The starting design is an 81-residue helical minibinder that lays its fourth helix across a DUF1259 domain-containing protein from Paenibacillaceae.

Target sequence: MIIHPARARSGATPQVINGVCTASRVRNNIKPIILGKRSRSFLAIPQAFSFESIGKDGRALCLGETVILTAEINPFITRLRKHNIKVTALHNHWLFDKPNLWYIHFEKKEKPLVFAKEVRNALDVLTTRIVTP

Starting binder sequence: MKFKDIKSVEDLKQFARENIRKFDGGPYIDVDEVFDKVLSPEQQEELLEKIKNGKIKSENELLIYLAGVFLLYLLKKRDEQ

In silico complex, binder last:
């Protein structure tokens, strides 16, 4: 029944644009309702990470963003800070969201593969269970 | 494996193995699994072509791409658990 191999493309792959590598996906386990509709949009439930400007020492500017639930915020910050990753923004996007959605941004100058492992560790505190309103 | 010597997908994977081995103490990482879980065979050949045609211009640019691949692999593995 698969007529179009583009369904295999639904898995995210990195993109490199202007020397910046961006890896992105969504937290599909969070099922928010916006204007009465279940949203699957990257605008609602994103995770995004970028690497750029790698220096002679192998360290790059590493940026990250993830949608995050209220109860996950402090545990996630604790994990990020154990790796010396700076938290640089924490905000909400939607005035009328269920569940409440927050967006946290973080940054570090680090070897990209090291940063990837550190972020993977920090993401352990984010639930993988289905979350509905 | 040096960036200028990469001529095949197998060379790309070897380059990745050598860079992953630089990391202290991590679990064994199957680079074939990393590439295959994140990139289709066509996408792996497209990456190689970007190296050959200079769209990925240096070892450092390849390393940032591989970091993206590796991070997405780690996240996909987490989702399967």
């Amino acid at each position: 029944m698969i007529i179009h191999p583009a369904r295999a493309r639904s898995g995210a792959t990195p993109q490199v644009i202007n020397g910046v590598c961006t890896a992105s996906r969504v937290r599909n386990n969070i099922k928010p309702i916006i204007l009465g509709k279940r949203s699957r949009s990257f605008l609602a439930i994103p995770q995004a990470f970028s690497f750029e400007s790698i220096g002679k020492d192998g360290r790059a500017l590493c940026l990250g963003e993830t949608v995050i639930l209220t109860a996950e915020i402090n545990p996630f910050i604790t994990r990020l800070r154990k790796h010396n990753i700076k938290v640089t923004a924490l905000h909400n996007h939607w005035l009328f969201d269920k569940p409440n959605l927050w967006y946290i941004h973080f940054e570090k100058k680090e070897k990209p593969l090291v940063f990837a492992k550190e972020v993977r560790n920090a993401l352990d505190v984010l639930t993988t269970r289905i979350v509905t309103p | 494996m040096k960036f200028k010597d990469i001529k095949s997908v197998e060379d790309l994977k070897q380059f990745a193995r050598e860079n992953i081995r630089k990391f202290d103490g991590g679990p064994y990482i199957d680079v074939d699994e990393v590439f295959d879980k994140v990139l289709s065979p066509e996408q792996q050949e497209e990456l190689l072509e970007k190296i050959k045609n200079g769209k990925i211009k240096s070892e450092n640019e390849l390393l940032i791409y591989l970091a993206g691949v590796f991070l997405l692999y780690l996240l996909k593995k987490r989702d399967e658990q």

All structures and binding effects here are computed, not measured, and may be mistaken.

The binder's Ile64, Ala67, Leu71 and Leu75 cover a nonpolar patch around the target's Phe49 and Phe51, while its Tyr65, Val69 and Leu72 meet the target loop carrying Pro14. Near the end of the helix, the binder's Arg78 and Asp79 form salt bridges with the target's Asp124 and Arg25, respectively. Helix 1 adds Phe23, which rests against the target's Leu113 and Val114. Each variant is built on and compared with the baseline, the best design so far.

## Variant 1: position 76

The mutation is Lys76 to Leu, in helix 4, where the lysine only grazes the target's Gly11 and Arg25. This variant's predicted binding is weaker than the baseline's. Leucine just brushes the target's Ala12, although the binder's Gln43 gains a hydrogen bond to the target's Thr13. A nonpolar side chain probably offers little where it has so little to bury against.

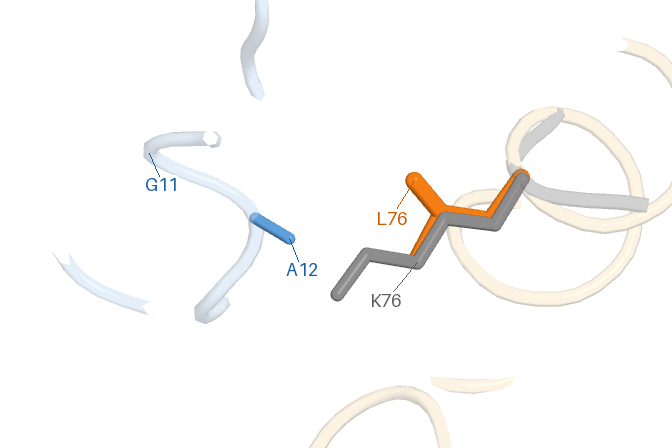
Lys76 to Leu near the target's Gly11 and Ala12, with the old side chain gray, the new one orange and target residues blue. Here and below, any dashes link polar atoms that lie close in one sampled model; only those that persist from model to model count as bonds in the text.

## Variant 2: positions 20, 72 and 78

This variant combines Ile20 to Gln, Leu72 to Phe and Arg78 to Ala. Ile20, in helix 1, skims the target's Leu113, and Leu72 meets its Thr13, Pro14 and Ala23. Besides its salt bridge, Arg78 lies against the target's Arg120 and hydrogen-bonds to the target backbone at Leu123, Asp124 and Leu126.

The short version: likely far worse binding. Gln20 remains peripheral and Phe72 adds the target's Ala12 and Ser24, but Ala78 keeps only the Arg120 contact. Losing the arginine's polar network is a plausible cause, though no mutation is tested alone.

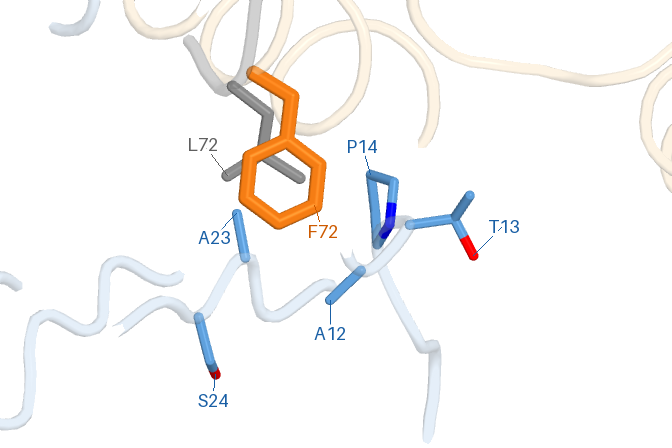
Leu72 to Phe beside the target's Ala12, Thr13, Pro14, Ala23 and Ser24.

## Variant 3: position 79

Asp79 to Leu replaces the acid that pairs with the target's Arg25. What it does, basically, is reduce predicted binding. Leucine lies against the target's Arg25 and Thr128, but nonpolar contact apparently cannot repay the lost salt bridge.

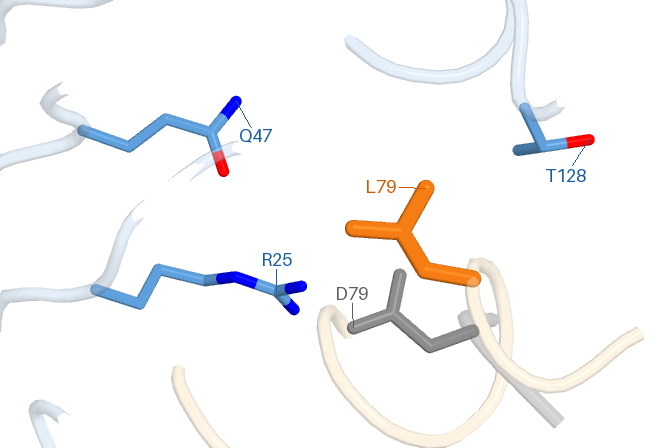
Asp79 to Leu with the target's Arg25, Gln47 and Thr128.

## Variant 4: positions 38, 67 and 72

Here Val38 to Gln joins Ala67 to Tyr and Leu72 to Phe. Val38, in helix 2, brushes target residues Ala12 to Pro14, the loop that Leu72 also contacts. Ala67 sits against the target's Phe51 and Pro112.

Binding is predicted to be far weaker than the baseline's. No reliable bound arrangement emerges, so there are no new contacts to read. Crowding by the added rings is one possibility.

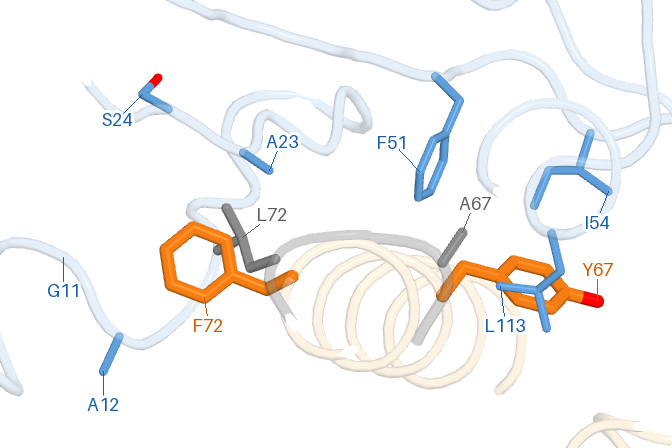
Leu72 to Phe and Ala67 to Tyr, with target residues including Ala23, Phe51 and Leu113.

## Variant 5: positions 19, 72 and 79

The mutations are Asn19 to Arg, Leu72 to Phe and Asp79 to Asn. Asn19, in helix 1, lies at the edge of the target's Leu113, Leu72 meets its Thr13, Pro14 and Ala23, and Asp79 pairs with its Arg25.

In short, binding is likely worse. Arg19 stays marginal, Phe72 adds the target's Ser24, and Asn79 holds no lasting contact. The result fits a need for negative charge at position 79, though the other mutations may contribute.

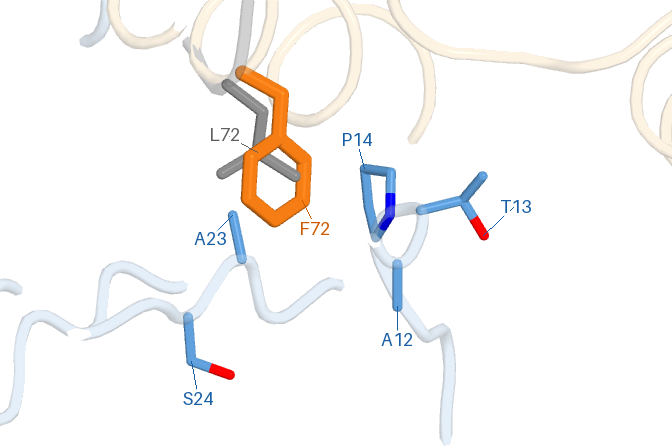
Leu72 to Phe among the target's Thr13, Pro14, Ala23 and Ser24.

## Variant 6: position 60

Asn60 to Leu alters a residue early in helix 4 that leans on the target's Ile54. In effect, it leaves predicted binding as it was. Leucine touches the same residue, suggesting that extra nonpolar character earns little here. The baseline keeps Asn60.

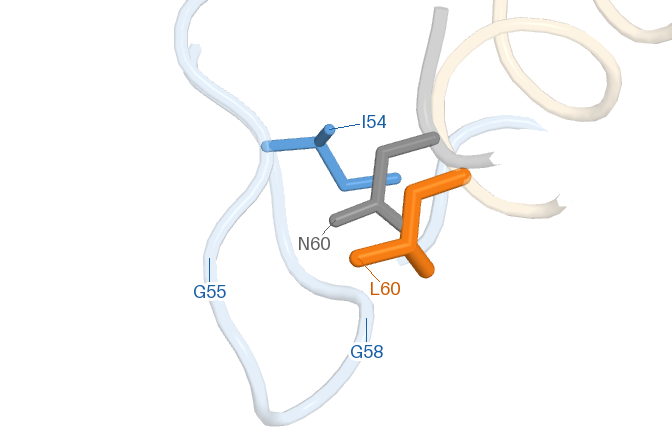
Asn60 to Leu near the target's Ile54, Gly55 and Gly58.

## Variant 7: positions 38, 67 and 75

This variant carries Val38 to Ile, Ala67 to Val and Leu75 to Ser. Val38 skims the target's Pro14 loop, Ala67 meets its Phe51 and Pro112, and Leu75 covers its Arg25 and Phe49.

Computed binding comes out weaker than the baseline's, and the binder shifts. Ile38 makes a backbone hydrogen bond with the target's Ser10, and the binder's Glu42 pairs with the target's Arg7. However, Val67 trades the target's Phe51 for Leu113, and Ser75 loses Phe49. New peripheral contacts seem not to compensate for loosening the aromatic patch.

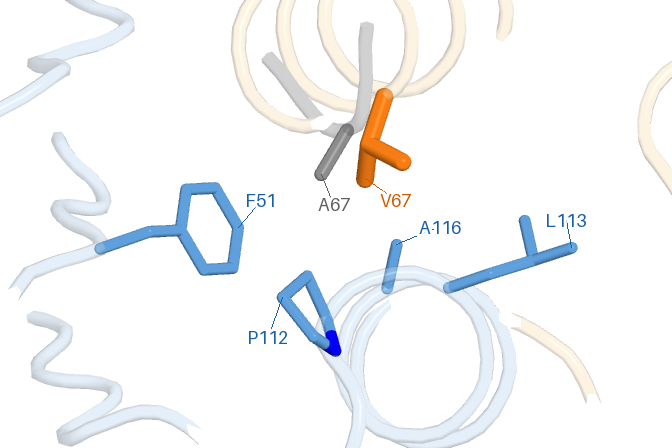
Ala67 to Val with the target's Phe51, Pro112, Leu113 and Ala116.

## Variant 8: position 67

Ala67 to Met, on its own, lengthens the side chain facing the target's Phe51 and Pro112. The short version: likely worse binding. Methionine keeps both partners and reaches the target's Leu113, but neighboring contacts rearrange. The binder's Ile64 loses the target's Phe51 as Leu71 gains it, and Phe23 leaves the target's Val114. This suggests a space best suited to a small residue.

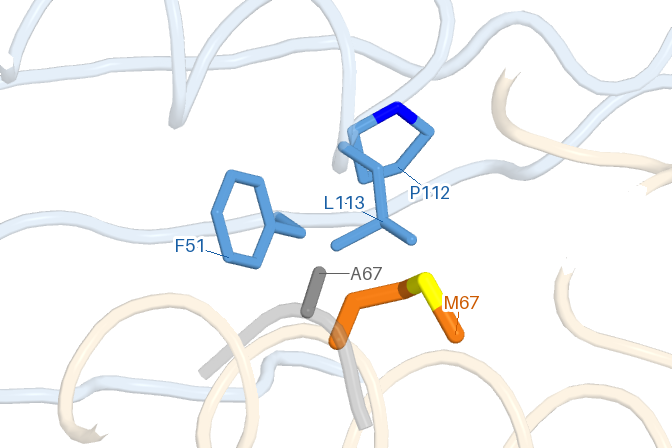
Ala67 to Met against the target's Phe51, Pro112 and Leu113.

## Variant 9: positions 23, 39 and 75

Phe23 to Thr comes with Leu39 to Ile and Leu75 to Tyr. Phe23 contacts the target's Leu113 and Val114, the loop residue Leu39 its Thr13, and Leu75 its Arg25 and Phe49.

What the set does is reduce predicted binding. Those contacts all survive, Thr23 hydrogen-bonds to the target's Lys117, and Tyr75 reaches its Leu123 and hydrogen-bonds to its Gln47. The binder's Tyr65 does lose the target's Val16, but the contacts do not clearly explain the decline.

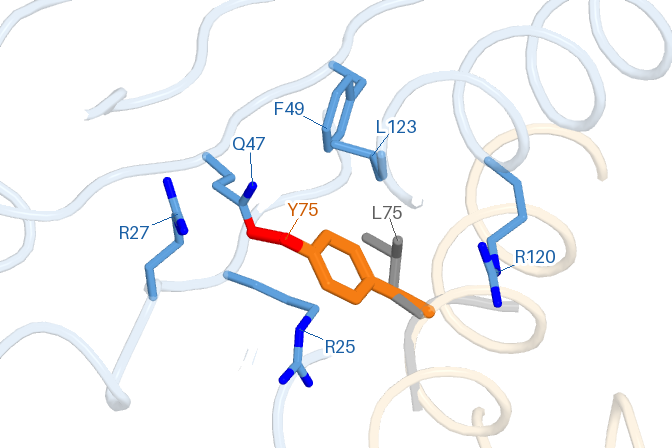
Leu75 to Tyr with target residues including Arg25, Gln47, Phe49 and Leu123.

## Variant 10: position 75

Leu75 to Lys puts a positive charge where leucine meets the target's Arg25 and Phe49. This variant is expected to bind far more weakly than the baseline. It cannot be placed on the target with confidence. Lysine is probably repelled by Arg25 and makes a poorer cover for Phe49.

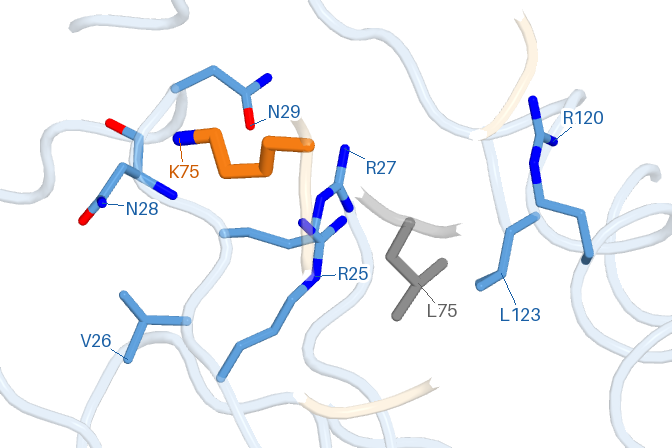
Leu75 to Lys, laid onto the earlier design's pose, near the target's Arg25, Arg27 and Arg120.

## Variant 11: position 75

Leu75 to Trp offers the same target pair, Arg25 and Phe49, a large aromatic ring. Put briefly, binding is likely far worse. Tryptophan keeps both and spreads to the target's Ala23, Ser24, Gln47 and Leu123, while the binder's Phe23 loses the target's Val114. The ring may be too bulky to settle comfortably: touching more of the target need not mean fitting it better.

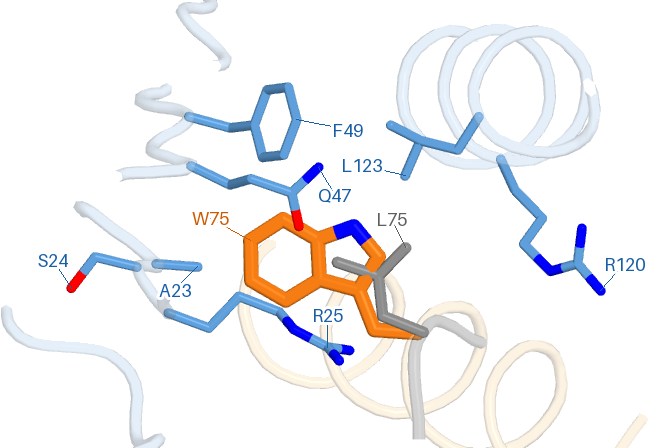
Leu75 to Trp amid target residues including Ala23, Arg25, Gln47 and Phe49.

## Variant 12: position 68

Gly68 to Ala adds a methyl group in the middle of helix 4, where glycine only skims the target's Pro14, Cys21, Ala23 and Phe51. What it does, basically, is boost predicted binding. Alanine settles against the target's Pro14 and Phe51, and the neighboring Ala67 gains the target's Leu113. The methyl probably fills a small gap, and alanine also favors a helix more than glycine does. This variant becomes the baseline.

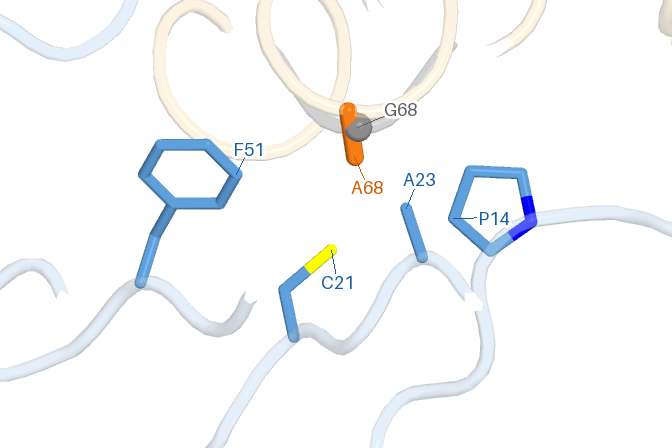
Gly68 to Ala with the target's Pro14, Cys21, Ala23 and Phe51.

## Variant 13: positions 63, 67 and 75

With Ala68 in place, helix 4 receives Leu63 to Trp, Ala67 to Asp and Leu75 to Glu. In this baseline, Leu63 grazes the target's Pro112 and Leu113, and Ala67 contacts both along with Phe51. Leu75 meets the target's Arg25, Phe49 and Leu123.

Modelled binding is far weaker than the baseline's, with no dependable placement of the binder. Burying acids against nonpolar surface is a likely cost, although the tryptophan's share cannot be separated.

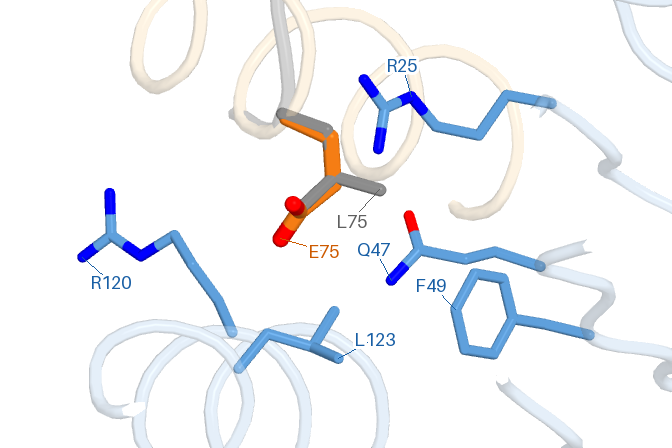
Leu75 to Glu with the target's Arg25, Gln47, Phe49, Arg120 and Leu123.

## Variant 14: positions 61, 63 and 67

The mutations, all in helix 4, are Glu61 to Arg, Leu63 to Lys and Ala67 to Met. Glu61 lightly touches the target's Ile54, Leu63 skims its Pro112 and Leu113, and Ala67 sits against those two and Phe51.

The short version: likely far worse binding. The bound arrangement is too uncertain to interpret. Met67 is already unfavorable alone, and positive charges near nonpolar target residues may compound that.

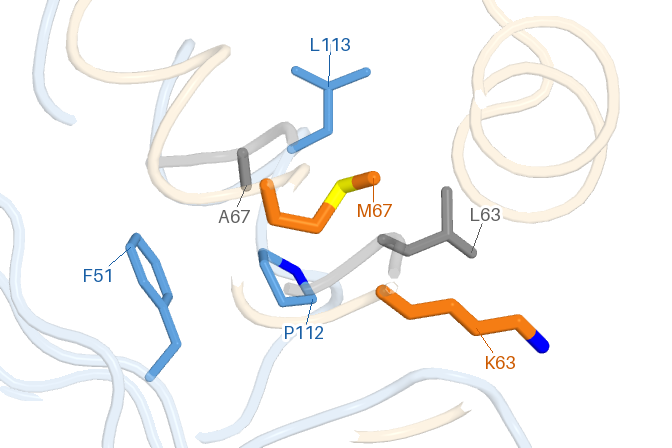
Ala67 to Met and Leu63 to Lys by the target's Phe51, Pro112 and Leu113.

## Variant 15: positions 23, 58 and 64

This variant combines Phe23 to Met, Ser58 to Asn and Ile64 to Leu. Phe23 rests on the target's Lys111, Leu113 and Val114, and the loop residue Ser58 has no stable partner. Ile64 meets the target's Cys21, Phe51, Glu52, Ile54 and Ala60.

Together, they boost predicted binding. Met23 keeps only Leu113, Asn58 stays free, and Leu64 keeps all but Ala60. Elsewhere, the binder's Ile56 gains the target's Val16, and Phe70 and Leu74 gain its Ala116, while some contacts lapse, including that of Leu75 with the target's Phe49. The binder may seat better overall, but no single mutation can take the credit. All three enter the baseline.

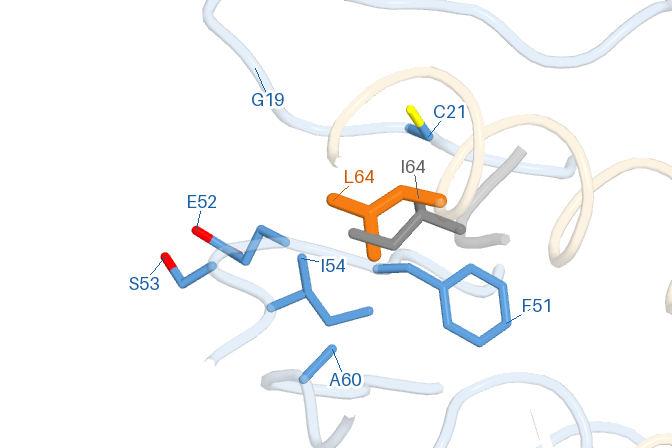
Ile64 to Leu with target residues including Cys21, Phe51, Glu52 and Ile54.

## Variant 16: position 20

Ile20 to Ala trims a helix 1 side chain that now rests against the target's Leu113. Predicted binding is on par with the baseline's. Alanine hardly reaches Leu113, so this contact appears to contribute little. The baseline retains Ile20.

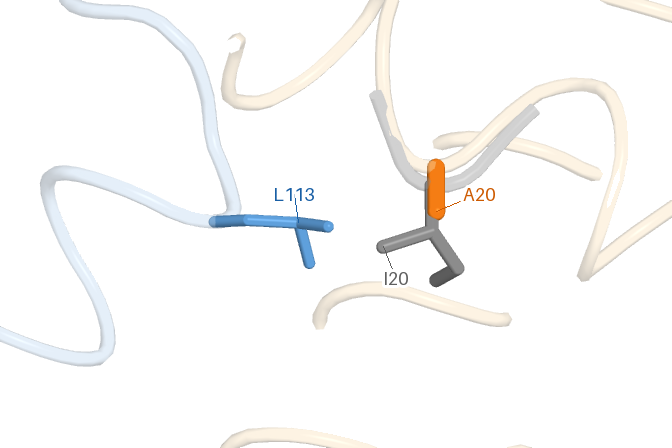
Ile20 to Ala beside the target's Leu113.

## Variant 17: positions 25, 61 and 67

Gly25 to Glu accompanies Glu61 to Arg and Ala67 to Tyr. Gly25, in a loop, makes no consistent target contact. Glu61 now brushes the target's Val16, Gly19 and Cys21, and Ala67 meets its Phe51 and Pro112.

In short, binding is likely far worse. Glu25 stays free and Arg61 marginal. Tyr67 reaches the target's Leu113, which the binder's Ile20 and Met23 both lose. Leu75 regains the target's Phe49 and Leu123, but Leu39 leaves its Thr13. The tyrosine may push helix 1 aside, consistent with limited room at position 67.

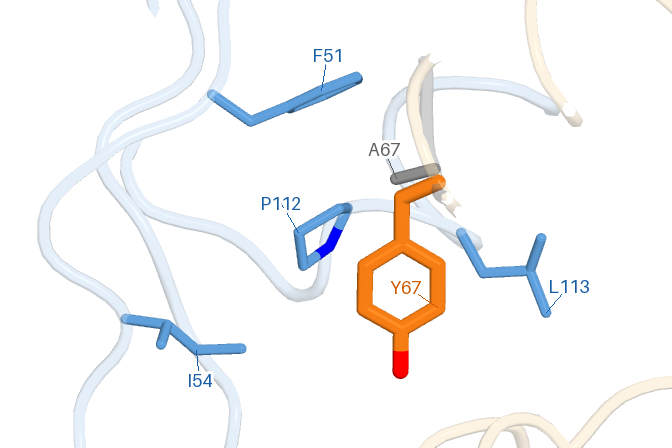
Ala67 to Tyr with the target's Phe51, Ile54, Pro112 and Leu113.

## What this target wants

The best design is variant 15, which carries Phe23 to Met, Ser58 to Asn, Ile64 to Leu and Gly68 to Ala. It is predicted to bind far better than the starting design, with a confidently modelled interface.

Final binder sequence: MKFKDIKSVEDLKQFARENIRKMDGGPYIDVDEVFDKVLSPEQQEELLEKIKNGKIKNENELLLYLAAVFLLYLLKKRDEQ

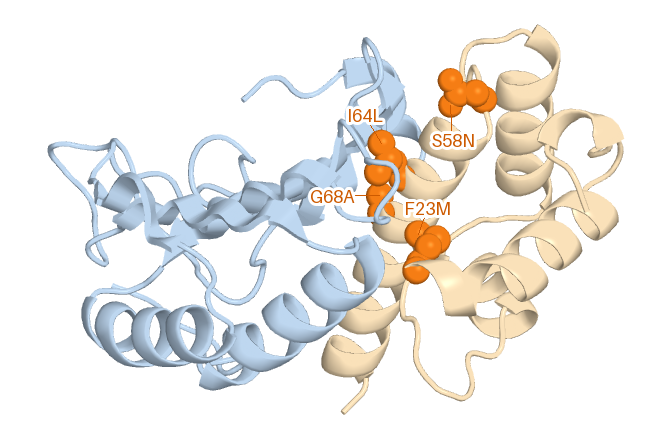
The final complex, with the target pale blue, the binder pale orange and side chains that differ from the start as orange spheres.

The predictions favor a closely fitted nonpolar face on binder helix 4. Alanine suits both positions 67 and 68, against the target's Phe51. Around them, leucines at 64, 71, 72 and 74, with Tyr65, Val69 and Phe70, carry much of the interface. At position 75, beside the target's Arg25, leucine fares better than lysine or tryptophan. At the helix end, the predictions favor Asp79 paired with the target's Arg25 and, less directly, Arg78 paired with its Asp124. Binder positions 20 and 60 appear more tolerant.

They disfavor enlarging Ala67, placing charge or bulk at 75, neutralizing Asp79 and swapping Lys76 for leucine. Phe72 appears only in variants with weaker predicted binding, though never alone. Overall, they favor filling small gaps and preserving salt bridges over adding large side chains for extra contact.